# Designing a minibinder against a DUF4375 protein

The target is a DUF4375 domain-containing protein from Lachnospiraceae, possibly a single domain of it. The binding site is mostly helical, bordered by loops, and mixes aromatic and charged side chains.

Target sequence: MIYNAINKLIVSAESSGHENFWKYDGEFFMLFYNQFKYTPFTDIPDIVFMYMEINNWQGMSVRCGVWQYYESGAFQKGKFERVMSFLKANGEDEMADIYACGIHDYANKKYQKGSDYPEEWFDETERVDEWISDNEGYIYKWMYDLILEHKSEVLKLGENQV

Starting binder, 86 residues: MPSFRELLNMSDEDLEEAFYEVVEEAEELSSDRRARRRSGHSPYSAYEDFLASVAEESRSEGAPPEDYDELDSRIMFLWHNYLKPR

The structures and binding effects described here, however plausible, are predictions rather than measurements. Each design edits the template, meaning the best binder so far.

## Helix 5 and its neighbours

We begin with D72R. Binder Asp72 hydrogen-bonds to and packs against target Tyr33, and forms a salt bridge with target Lys37. The binder with D72R is predicted to underperform the template. Arginine keeps the hydrogen bond but loses the packing and the bridge, and its positive charge probably sits poorly beside the lysine.

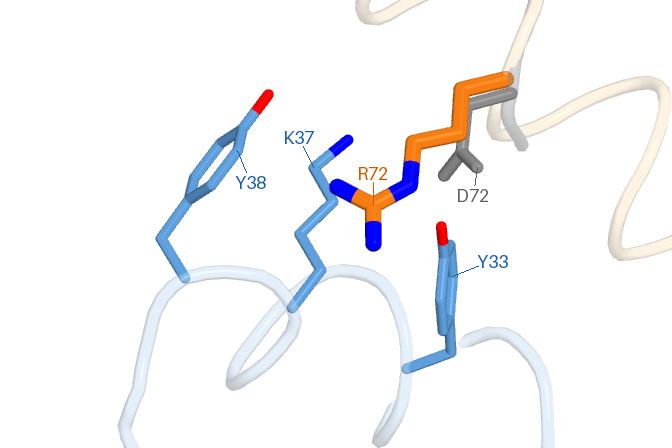
D72R near target Tyr33, Lys37 and Tyr38, with the old side chain gray, the new one orange and target residues blue. Only one of the repeated predictions is pictured each time, with dashes for its possible hydrogen bonds; a bond that most other predictions lack is treated as absent in the text.

R37Q + D72L changes that aspartate along with binder Arg37, which rests on target Trp67 and Phe122. Relative to the template, the pair greatly weakens the predicted association. Gln37 lies against target Tyr117 instead, and Leu72 only grazes the target. Both sites give up contacts, so neither edit can be blamed alone.

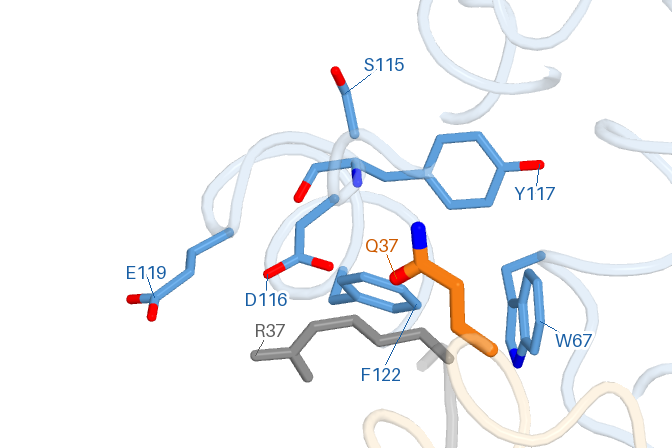
R37Q near target Trp67, Tyr117 and Phe122.

In Y68H + F77E, binder Tyr68 just brushes target Tyr38, while binder Phe77 packs against target Met30. The pair is predicted to leave binding about unchanged. His68 stays peripheral and Glu77 still reaches the methionine, suggesting that this contact needs no ring.

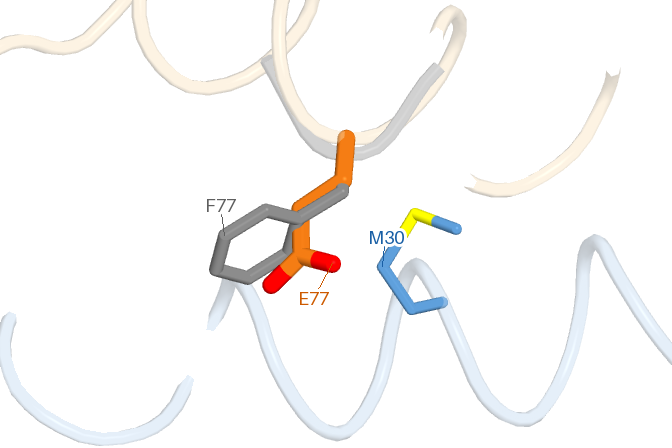
F77E beside target Met30.

## Helices 3 and 4

Y44F removes the hydroxyl from binder Tyr44, which lies against target Met60 and Ser72. The binder bearing it is expected to engage the target about as tightly as the template does. Phenylalanine keeps both contacts, so the hydroxyl seems dispensable.

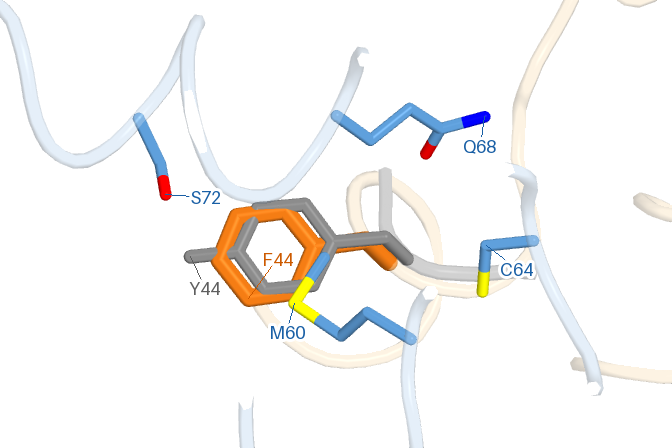
Y44F among target Met60, Cys64, Gln68 and Ser72.

R37F replaces the binder arginine resting on target Trp67 and Phe122. This binder is predicted to outbind the template, and becomes the new one. Phe37 keeps those partners and adds target Tyr106, Tyr117, Pro118 and Trp121. A flat, nonpolar ring likely fills this aromatic pocket better than a flexible, polar side chain. Nearby, binder Arg33 gains a salt bridge with target Asp129.

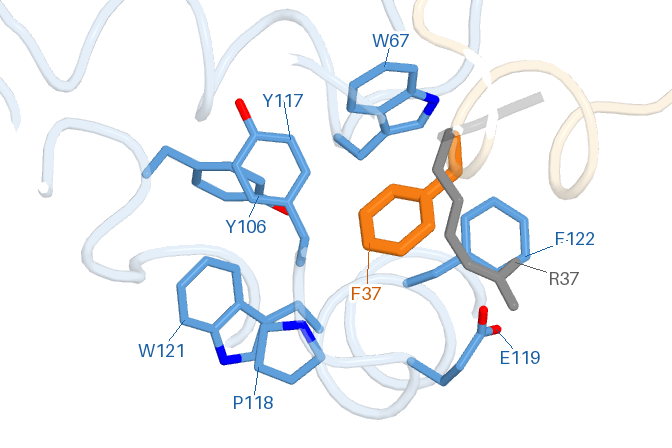
R37F among target Trp67, Tyr106, Tyr117, Pro118, Trp121 and Phe122.

## The C-terminal end and its surroundings

D72E + K84E lengthens the binder acid contacting target Tyr33 and Lys37, and reverses the charge of binder Lys84, which skims target Asp25 and its neighbours. Modelled association stays close to the template's. Glu72 preserves the aspartate's contacts, while Glu84 approaches the like-charged Asp25 without an evident net penalty.

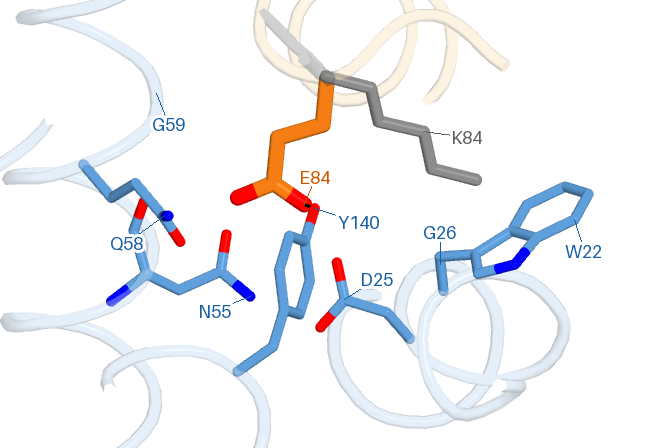
K84E near target Trp22, Asp25 and Asn55.

L83M + K84H changes the same loosely engaged lysine, plus binder Leu83, which packs against target Gly59, Met60 and Arg63. The pair is predicted to make a better binder, and both edits join the template. Met83 retains Gly59 and Met60 but leaves Arg63. His84 hydrogen-bonds to the side chain and backbone of target Asn55, and packs against that residue and Gly59. The histidine's new contacts offer a plausible explanation, though neither edit is tested alone.

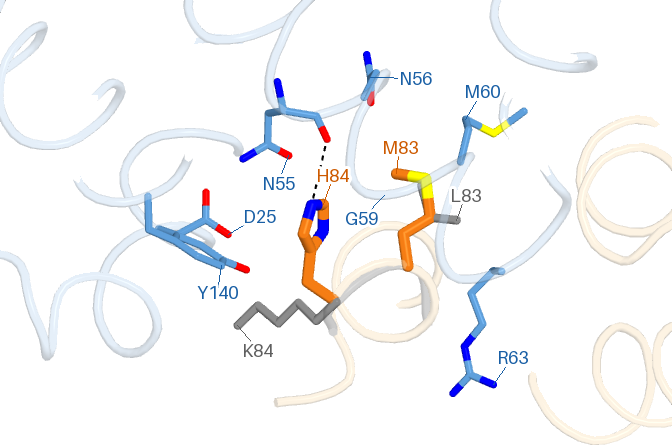
L83M + K84H near target Asn55, Gly59, Met60 and Arg63.

Y44R + M83Q alters binder Tyr44, now lying on target Met60, Gln68 and Ser72, and binder Met83, on target Gly59 and Met60. This binder is expected to engage less tightly than the template. Both replacements keep their packing partners and add hydrogen bonds: Arg44 to Gln68 and Ser72, Gln83 to the Met60 backbone. Those bonds may not repay the cost of burying polar groups around a methionine.

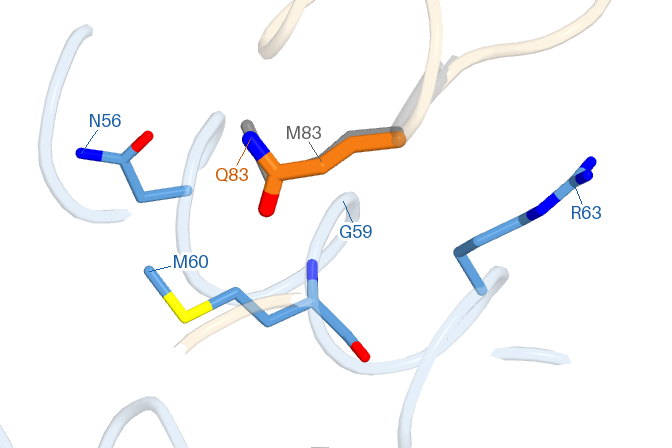
M83Q near target Asn56, Gly59, Met60 and Arg63.

## Around target Cys64 and Met30

In S31D + S42T, binder Ser31 has no lasting target contact, and binder Ser42 hydrogen-bonds to target Gln68. The binder with both edits is predicted to roughly match the template. Asp31 stays free. Thr42 keeps the bond and adds packing against target Cys64, Trp67 and Gln68, perhaps offset by contacts lost at binder Arg33 and Phe37.

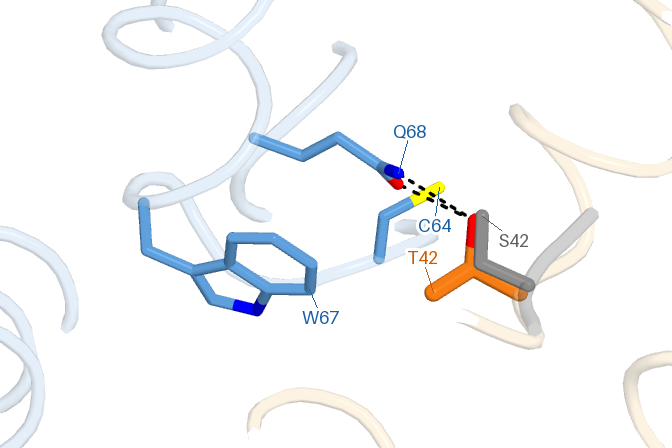
S42T beside target Cys64, Trp67 and Gln68.

R33K + L71V pairs an edit at binder Leu71, which makes no steady contact, with one at binder Arg33. That arginine bonds to the backbone of target Ser61, packs against target Gly65, Phe122 and Asp129, and forms the Asp129 salt bridge. Computed association changes little. Val71 remains uninvolved, and Lys33 trades Asp129 for target Cys64 while keeping the rest, so the bridge appears optional.

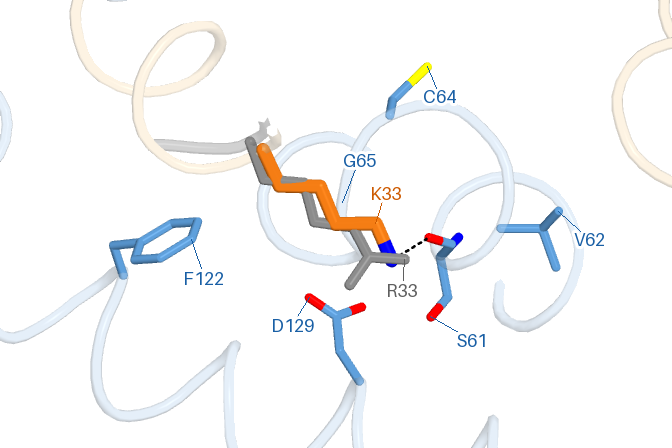
R33K near target Ser61, Cys64, Gly65, Phe122 and Asp129.

F77A strips the ring from the binder residue touching target Met30. It is predicted to leave binding much as it is. Even alanine reaches the methionine, so bulk here apparently contributes little.

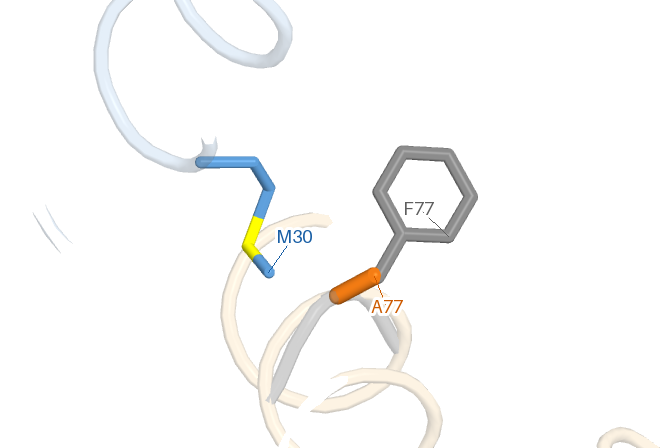
F77A beside target Met30.

## Charged residues around the site

S45D puts an acid at binder Ser45, which scarcely contacts target Gln68. This binder is expected to hold on about as tightly as the template. Asp45 gains a hydrogen bond to Gln68 and a salt bridge with target Lys113, but such bonds may merely replace ones with water.

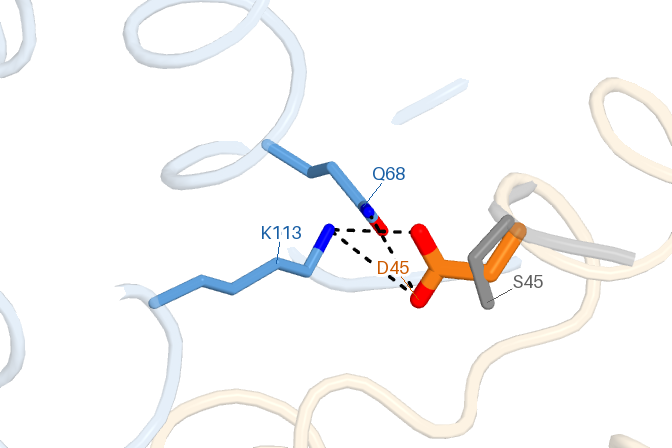
S45D near target Gln68 and Lys113.

D72L + Y82D removes the binder acid at target Tyr33 and Lys37, and replaces binder Tyr82, which packs against target Arg63 and bonds to it through the backbone. The result is predicted to be on par with the template. Leu72 settles against target Tyr38, while Asp82 forms a salt bridge with Arg63. Either that bridge compensates, or the acid at 72 is not essential.

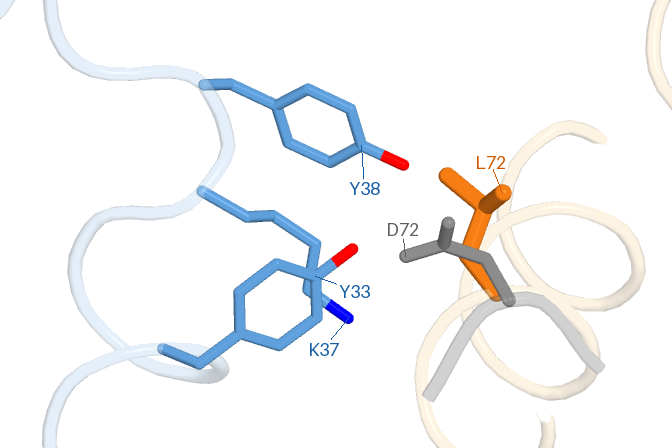
D72L near target Tyr33, Lys37 and Tyr38.

R33K on its own revisits the binder arginine spanning target Ser61, Gly65, Phe122 and Asp129. It makes little difference to the modelled association. Lysine again swaps Asp129 for target Cys64, supporting the idea that the backbone bond and packing suffice.

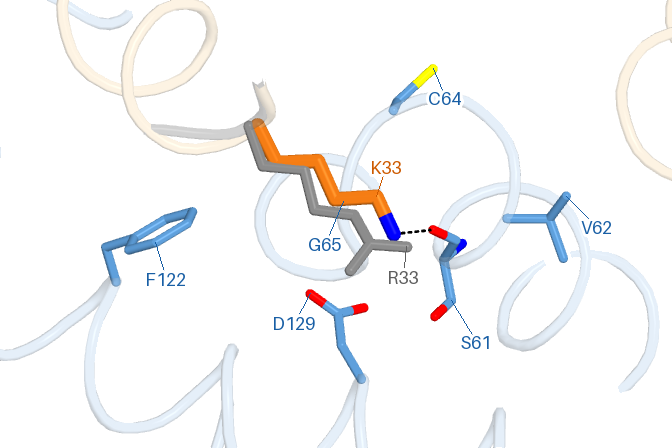
R33K near target Ser61, Cys64, Phe122 and Asp129.

## Near target Met60 and Phe122, and on helix 2

F77I + M83Y changes binder Phe77, on target Met30, and binder Met83, on target Gly59 and Met60. The pair is predicted to make a poorer binder than the template. Ile77 keeps its contact, while Tyr83 adds target Arg63 and a hydrogen bond to target Asn56. Since position 77 tolerates alanine and glutamate, the bulky tyrosine is the likelier cause, although it is not isolated.

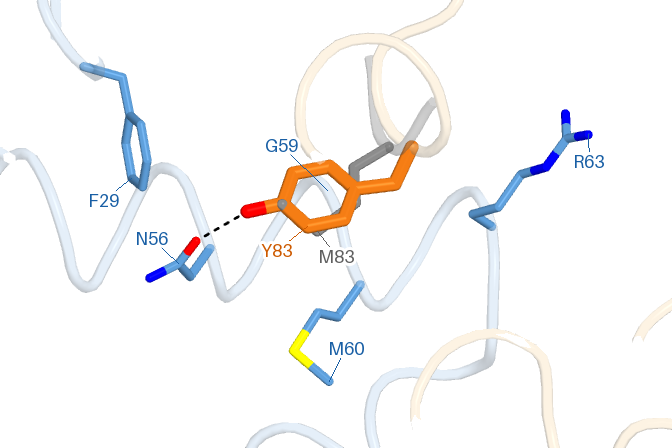
M83Y near target Asn56, Gly59, Met60 and Arg63.

R34V replaces binder Arg34, which forms salt bridges with target Glu119, Asp123 and Glu126 and leans on target Phe122. This binder is expected to engage less tightly than the template. Valine keeps only Phe122, and neighbouring binder Arg33 and Phe37 also lose contacts. The acidic cluster probably needs a long, positive partner.

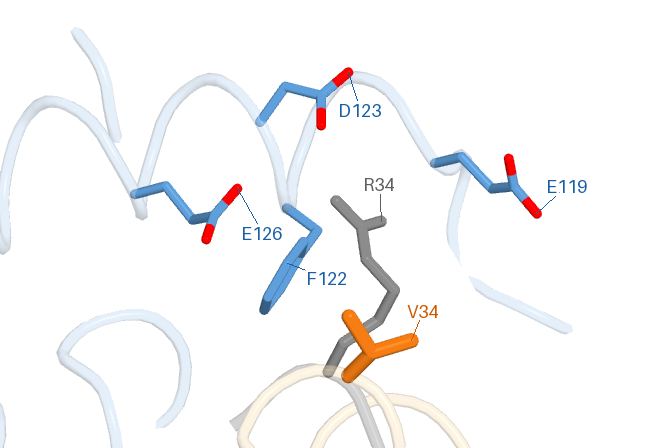
R34V near target Glu119, Phe122, Asp123 and Glu126.

Y20F edits binder Tyr20, on helix 2, which has no stable contact with the target. The binder with Y20F is predicted to roughly match the template. Phe20 likewise stays clear of the interface.

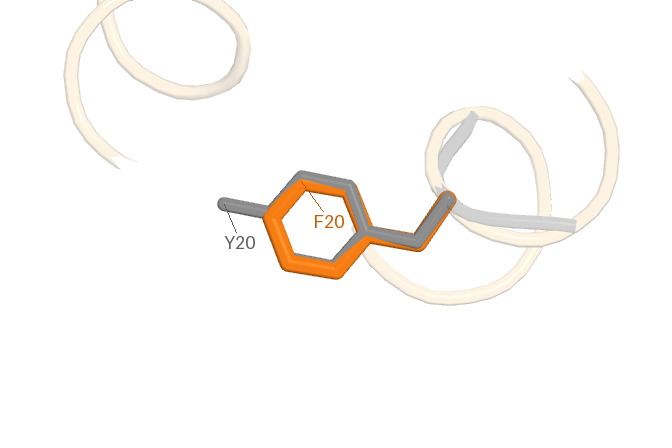
Y20F, with no target residue close enough to draw.

## What this target wants

The best design overall carries R37F + L83M + K84H. It is predicted to bind better than the starting binder, with a confidently modelled interface.

Final sequence: MPSFRELLNMSDEDLEEAFYEVVEEAEELSSDRRARFRSGHSPYSAYEDFLASVAEESRSEGAPPEDYDELDSRIMFLWHNYMHPR

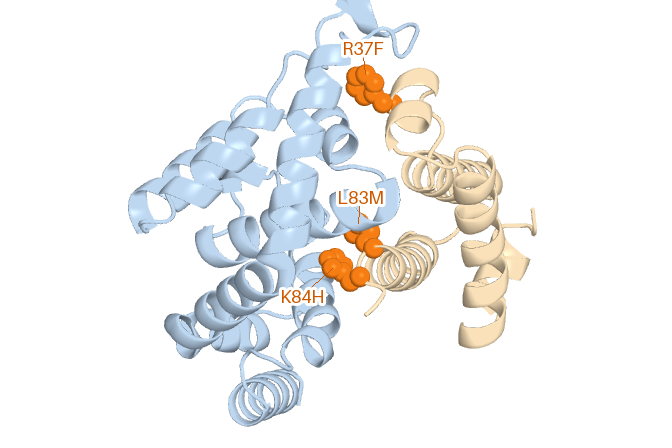
The final complex, with the target pale blue, the binder pale orange and side chains that differ from the start as orange spheres.

On helix 3, the predictions favor an aromatic ring at binder position 37, in the pocket lined by target Trp67, Tyr117 and Phe122. They also favor arginine at binder 34, facing target Glu119, Asp123 and Glu126. Binder 33 accepts arginine or lysine.

Around target Met60, they favor tyrosine or phenylalanine at binder 44, and methionine at binder 83 together with a histidine at 84 that bonds to target Asn55. Binder Asp69, Ser73, Met76 and His80 also line the interface along helix 5, but remain untested.

The predictions argue against arginine at binder 72, beside target Lys37, where either acid serves, and against valine at binder 34. With less certainty, because the edits come in pairs, they disfavor glutamine at binder 37, arginine at 44, and glutamine or tyrosine at 83. Binder 77 is permissive, and extra hydrogen bonds alone do not reliably improve predicted binding.